Student: The target is dethiobiotin synthetase from Cyanophyceae: MDYKTAYQFLIDQGMALETQKNPDAFLMRLKQGQPPIPGQVTAILLALKIAYDTLKETSTFEKNFVLALHELAMESHQQFAAGRNRGVEWPPLLQEDLHRIALGVKSIFSGYWLVEK

The starting antibody Fv is: VH: QVQLVESGGGVVRPGRSLRLSCAASGFTFSDYTMNWVRQAPGKGLEWVAYIAGGGGDKYYRDSVKGRFTISRDDSKNTLYLQMNSLRTEDTAVYYCARYSPVFIEGLPGGSVMDVWGLGTTVTVSS VL: DIVMTQSPLSLSVTPGEPASISCRSSQSLVFYGYSNDLDWYLQKPGHSPQLLIYLASNRFSGVPDRFSGSGSGTEYTLKISRVEAEDVGVYYCMQRLKVPFTFGQGTKLEIK

Tutor: Every structure here, and every gain, loss or lack of change in binding, is computed rather than measured.

Student: Is L:S35T, numbering sequentially along each chain, a gain-of-affinity substitution?

Tutor: Yes, predicted affinity improves greatly. In light-chain CDR-L1, L:Ser35 has no stable target contact, while threonine grazes target Lys21. Nearby, the L:Tyr32 backbone gains a hydrogen bond to target Gln8. With so little direct contact, the branched side chain may help by shaping the loop. This variant becomes the parent sequence.

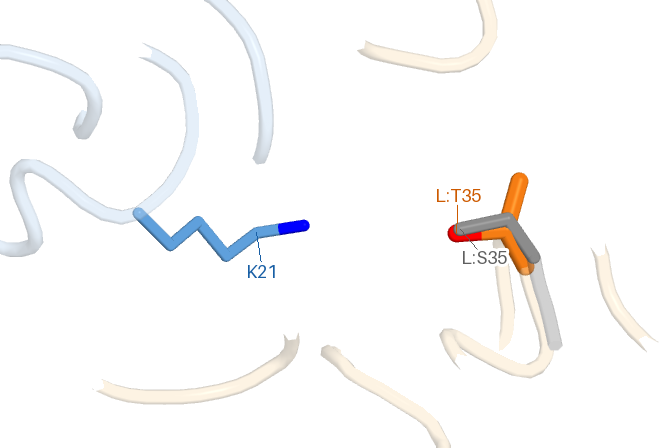
L:S35T beside target Lys21, with the old side chain gray, the new one orange and the target blue. These views use one predicted model apiece and draw its polar contacts as dashes; the text goes by what most predictions agree on, which may be fewer bonds.

Student: Give me a call on H:G109F in the heavy chain: keep, cut, or indifferent?

Tutor: Cut; predicted binding worsens. H:Gly109 in CDR-H3 makes no consistent contact, whereas phenylalanine lies against target Thr5, Gln8, Phe9 and Asp12. Some packing is gained elsewhere too, but H:Phe103 leaves target Ile37, H:Pro108 leaves target Gln40, and the new bond to Gln8 disappears. Fitting the ring into this loop seems to cost more than it returns.

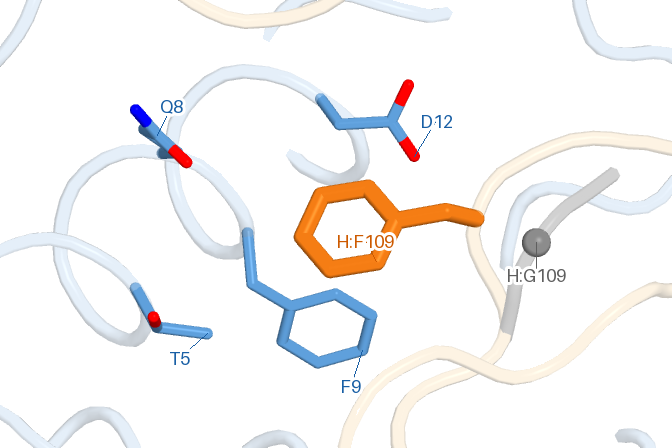
H:G109F with target Thr5, Gln8, Phe9 and Asp12.

Student: Will the target be bound less tightly after H:L107A?

Tutor: Yes, far less tightly in the prediction. H:Leu107 in CDR-H3 rests on target Met1 and Phe9, and with alanine the antibody cannot be placed reliably. In this parent sequence, the loop probably needs leucine's bulk to cover that hydrophobic patch, so leucine stays.

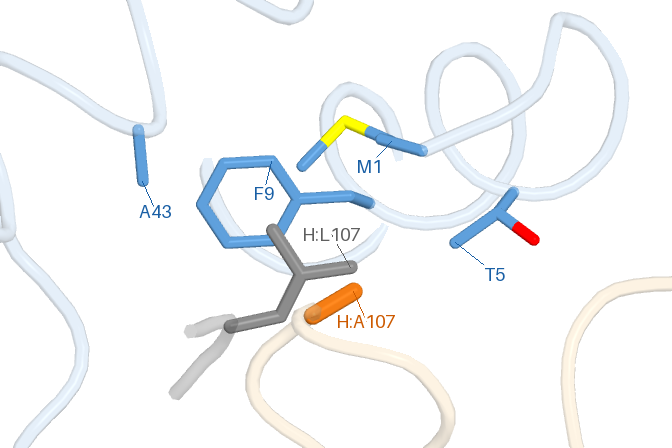
H:L107A with target Met1, Thr5, Phe9 and Ala43.

Student: Does L:Y34V raise affinity?

Tutor: No, it sharply reduces predicted affinity and is dropped. L:Tyr34 in CDR-L1 spans Gln8, Phe9 and Asp12 along a target helix. The valine variant has no dependable binding geometry. Valine is hydrophobic, but plausibly too short to cover the same surface.

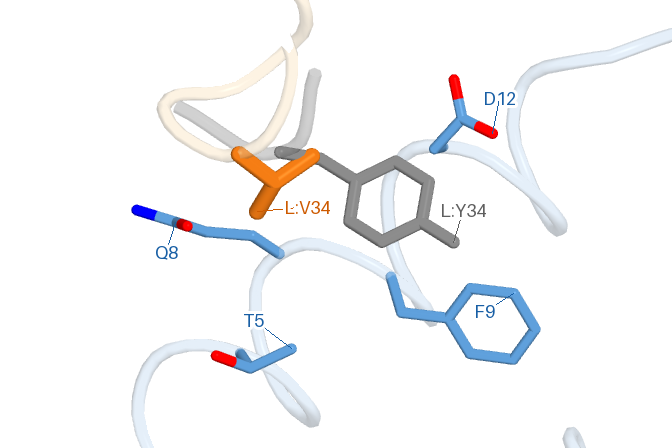
L:Y34V laid onto the parent pose, with target Thr5, Gln8, Phe9 and Asp12.

Student: What is your call on L:G33R: keep, cut, or indifferent?

Tutor: Cut; modelled binding is much worse. L:Gly33 in CDR-L1 only brushes target Gln8, and arginine leaves the complex uncertain. That faint contact does not explain the loss. The loop may need glycine's backbone freedom, or lack room for a long, charged side chain.

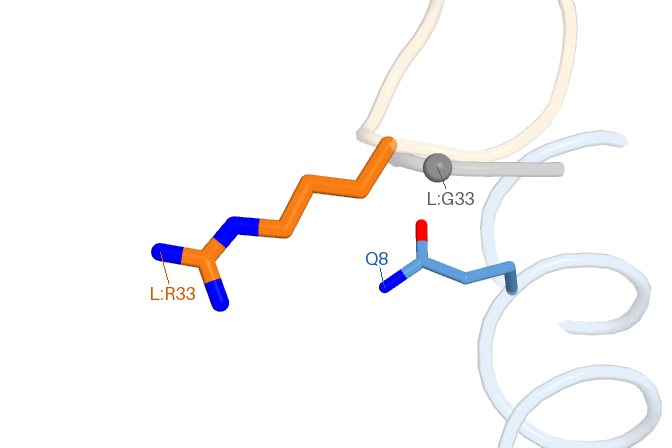
L:G33R with target Gln8.

Student: Does L:Y34N loosen the hold on the target?

Tutor: Yes, the expected hold is far looser, so tyrosine stays. Its packing against target Gln8, Phe9 and Asp12 again gives way to an unresolved arrangement. A smaller polar residue fails as the smaller hydrophobic one does, suggesting that the broad aromatic side chain matters.

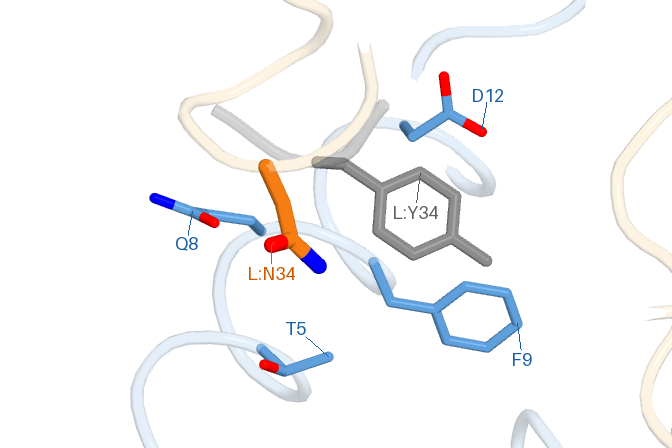
L:Y34N laid onto the parent pose, with target Thr5, Gln8, Phe9 and Asp12.

Student: Is H:G53D + H:P101R + L:L97F a gain-of-affinity combination?

Tutor: No, computed affinity falls steeply, and all three are discarded. In the parent sequence, H:Gly53 in CDR-H2 skims target Gln32 and Gln34, H:Pro101 in CDR-H3 sits against target Asp24 and Ile37, and L:Leu97 in CDR-L3 grazes target Lys21. The variant yields no trustworthy placement. Added bulk, new charges or the loss of proline's rigidity could be responsible, but no single substitution can be blamed.

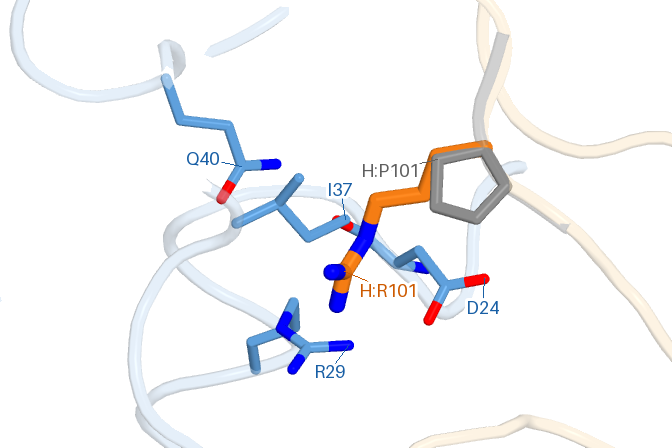
H:P101R laid onto the parent pose, with target Asp24, Arg29, Ile37 and Gln40.

Student: Give me a call on H:F103Y + H:L107A + H:G109F: keep, cut, or indifferent?

Tutor: Keep; predicted binding improves, making this the parent sequence. All three lie in CDR-H3. Where H:Phe103 leans on target Ile37, tyrosine hydrogen-bonds to the backbone of target Pro38. H:Ala107 keeps target Phe9 but gives up Met1, and H:Phe109 covers target Thr5, Gln8 and Phe9, which glycine does not. H:Pro108 gains contact with target Ile37 and a backbone bond to Gln13. Against that, L:Tyr32 loses its bond to target Gln8, L:Tyr34 leaves Phe9, and H:Glu105 approaches the like-charged target Asp2.

Two of these substitutions are harmful alone. Perhaps alanine makes room for the ring while the ring replaces leucine's packing, though the tyrosine's share cannot be separated.

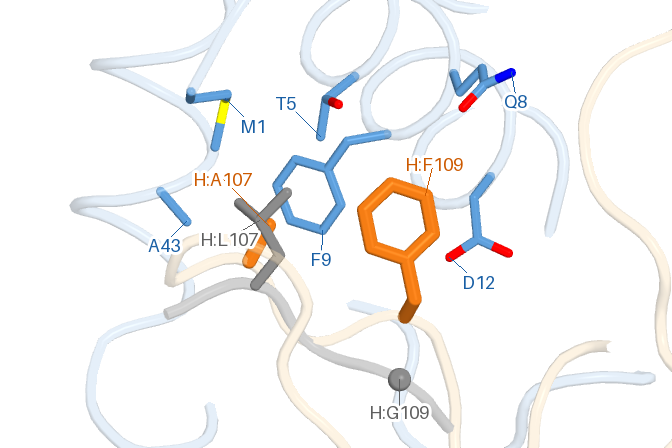
H:L107A + H:G109F with target Met1, Thr5, Gln8, Phe9, Asp12 and Ala43.

Student: Will the target be bound less tightly after H:P108I?

Tutor: Yes, much less tightly by prediction, so proline stays. H:Pro108 in CDR-H3 nestles among target Phe9, Ile37 and Gln40. Isoleucine keeps Ile37 and the backbone bond to target Gln13 but loses Phe9 and Gln40, and H:Tyr103 loses its bond to target Pro38. Proline's ring probably both fits this spot and holds the loop in shape.

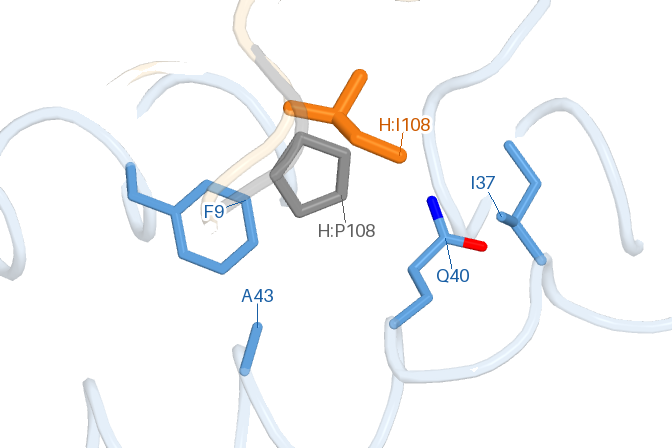
H:P108I with target Phe9, Ile37, Gln40 and Ala43.

Student: Is H:G110A a gain-of-affinity substitution?

Tutor: Yes, modelled affinity improves, and it joins the parent sequence. H:Gly110 in CDR-H3 lightly touches target Asp12 and Asn22, and alanine brushes only Asn22. L:Thr35 now settles against target Gln8, while H:Pro108 loses its bond to target Gln13. These contacts do not clearly explain the gain; alanine may steady a flexible stretch of backbone.

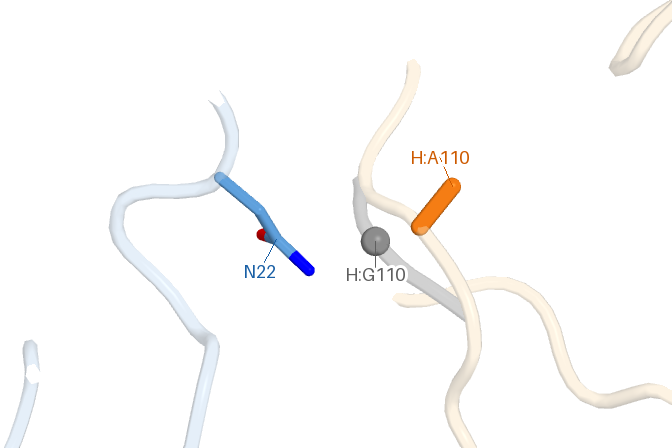
H:G110A with target Asn22.

Student: Keep, cut, or indifferent on H:Y59F?

Tutor: Indifferent; predicted binding is about flat. H:Tyr59 in CDR-H2 both lies against target Gln20 and hydrogen-bonds to it. Phenylalanine preserves only the packing, so the hydroxyl seems to add little, perhaps because water can replace it. The parent sequence retains tyrosine.

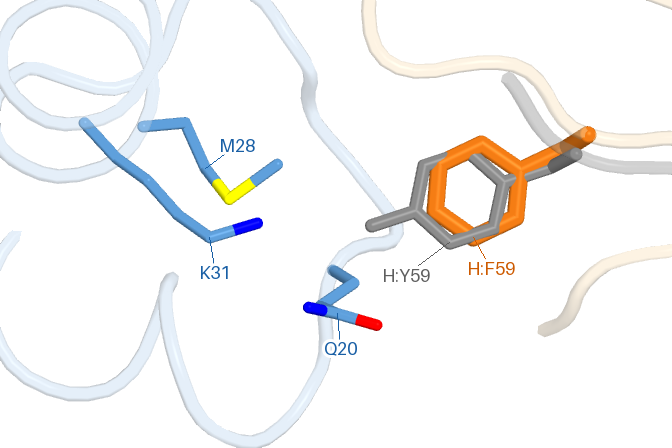
H:Y59F with target Gln20, Met28 and Lys31.

Student: Is the target held less tightly with H:T33G?

Tutor: Yes, computed binding is far weaker, and threonine stays. H:Thr33 in CDR-H1 presses on target Pro23, whereas glycine makes no lasting contact. H:Tyr50 also loses its hydrogen bond to the backbone of target Gln20, and new contacts between H:Asp57 and target Gln32 do not compensate. Threonine appears to support the fit around Pro23.

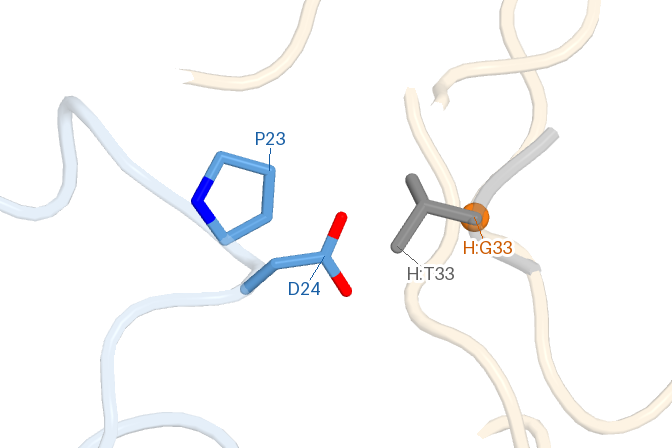
H:T33G with target Pro23 and Asp24.

Student: Does L:Y32H bring a gain in affinity?

Tutor: No, predicted affinity is essentially unchanged, and the parent sequence stands. Either ring at this CDR-L1 position contacts target Ile11, Met15 and Asn64, and histidine adds a hydrogen bond to Asn64. The shared packing may be what counts, since a new hydrogen bond must repay the cost of displacing water.

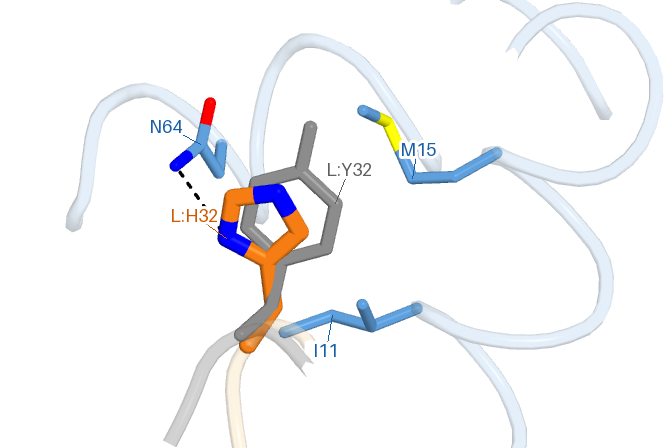
L:Y32H with target Ile11, Met15 and Asn64.

Student: Give me a call on H:S30G + H:D57N + L:F101L: keep, cut, or indifferent?

Tutor: Cut; expected binding worsens. In CDR-H1, H:Gly30 turns serine's faint contact with target Gln34 into a backbone hydrogen bond. In CDR-H2, H:Asn57 trades aspartate's salt bridge with target Lys31 for packing and a hydrogen bond with Gln32. In CDR-L3, L:Leu101 loses phenylalanine's contact with target Lys21. Either lost lysine interaction could matter, but their effects are not isolated.

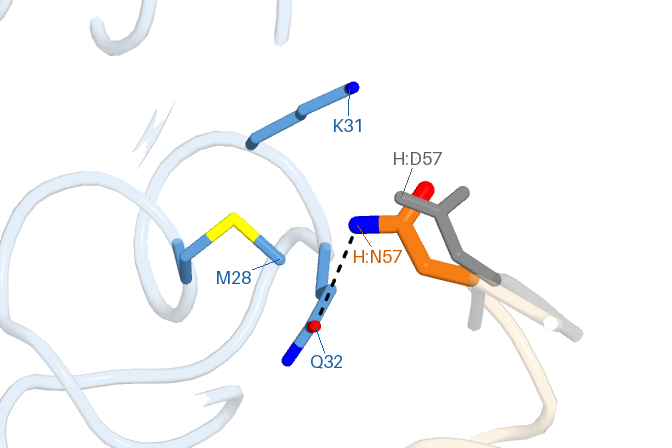
H:D57N with target Met28, Lys31 and Gln32.

Student: Will the target be bound less tightly after H:A107L?

Tutor: Yes, less tightly in the model, so alanine stays. Leucine reaches target Met1 and Ala43 as well as the Phe9 that alanine touches. However, H:Tyr103 and H:Glu105 lose their bonds to the target backbone at Pro38 and Met1, and H:Pro108 leaves target Ile37. The preference at this position has reversed, plausibly because leucine crowds a loop that now holds H:Phe109.

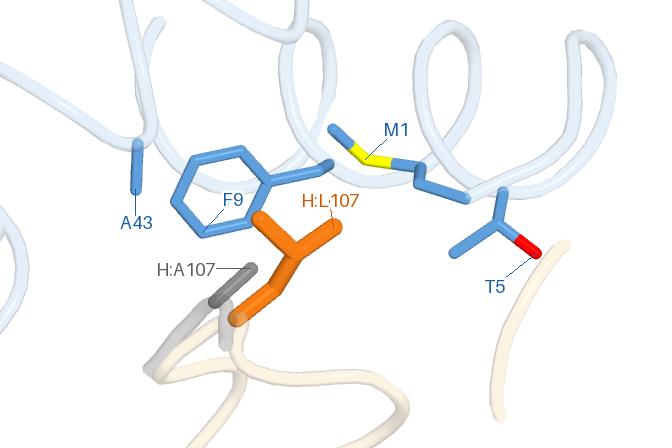
H:A107L with target Met1, Thr5, Phe9 and Ala43.

Student: Is H:A110Q a gain-of-affinity substitution?

Tutor: No, it reduces predicted affinity and is not kept. Alanine just grazes target Asn22, while glutamine rests against it and hydrogen-bonds to target Lys21. H:Glu105 gains contact with target Thr5 but loses its bond to the Met1 backbone. The longer side chain may displace the loop enough to outweigh its own new contacts.

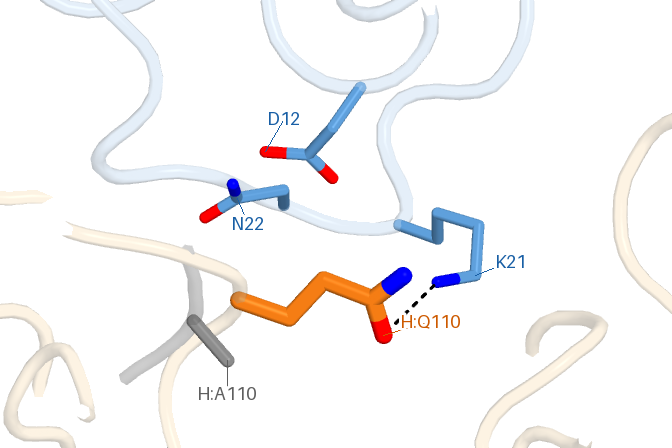
H:A110Q with target Asp12, Lys21 and Asn22.

Student: Which design comes out best overall?

Tutor: The one carrying L:S35T + H:F103Y + H:L107A + H:G109F + H:G110A. It is predicted to bind far better than the start, with a confidently modelled interface: VH: QVQLVESGGGVVRPGRSLRLSCAASGFTFSDYTMNWVRQAPGKGLEWVAYIAGGGGDKYYRDSVKGRFTISRDDSKNTLYLQMNSLRTEDTAVYYCARYSPVYIEGAPFASVMDVWGLGTTVTVSS VL: DIVMTQSPLSLSVTPGEPASISCRSSQSLVFYGYTNDLDWYLQKPGHSPQLLIYLASNRFSGVPDRFSGSGSGTEYTLKISRVEAEDVGVYYCMQRLKVPFTFGQGTKLEIK

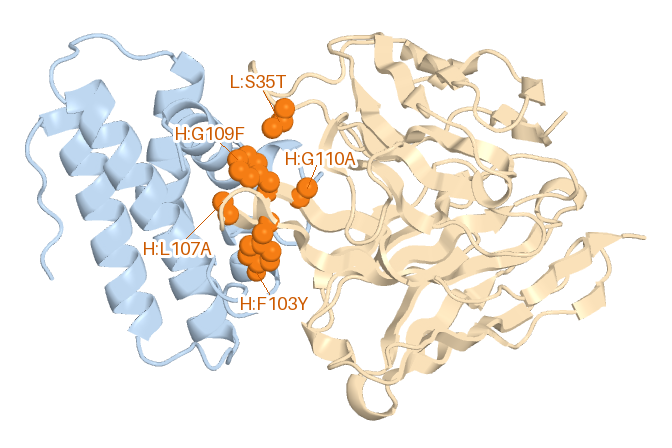
The whole final complex, with the target pale blue, the binder pale orange and side chains that differ from the start as orange spheres.

Student: What does this target want from a binder?

Tutor: The predictions favor hydrophobic cover of target Phe9 and Ile37 by CDR-H3. That means proline at H:108 and an aromatic ring at H:109, accompanied by a small H:Ala107 and by H:Tyr103 bonding to the target backbone. At H:110, alanine does better than glycine or glutamine.

Along the target helix bearing Gln8, Ile11 and Met15, they favor a CDR-L1 with tyrosine at L:34, glycine at L:33 and threonine at L:35, while L:32 accepts tyrosine or histidine. Target Pro23 is held by H:Thr33 and H:Tyr50, and Gln20 accepts tyrosine or phenylalanine at H:59. The target's lysines meet acidic partners, H:Asp57 for Lys31 and L:Asp37 for Lys21, with L:Phe31 and L:Phe101 also against Lys21, although none of those four is tested alone.

The predictions argue against shrinking L:Tyr34 or H:Thr33, putting arginine at L:33 or isoleucine at H:108, and having bulky residues at both H:107 and H:109. They favor judging neighboring substitutions together, because a side chain that gains contacts can cost the rest of its loop more than it adds.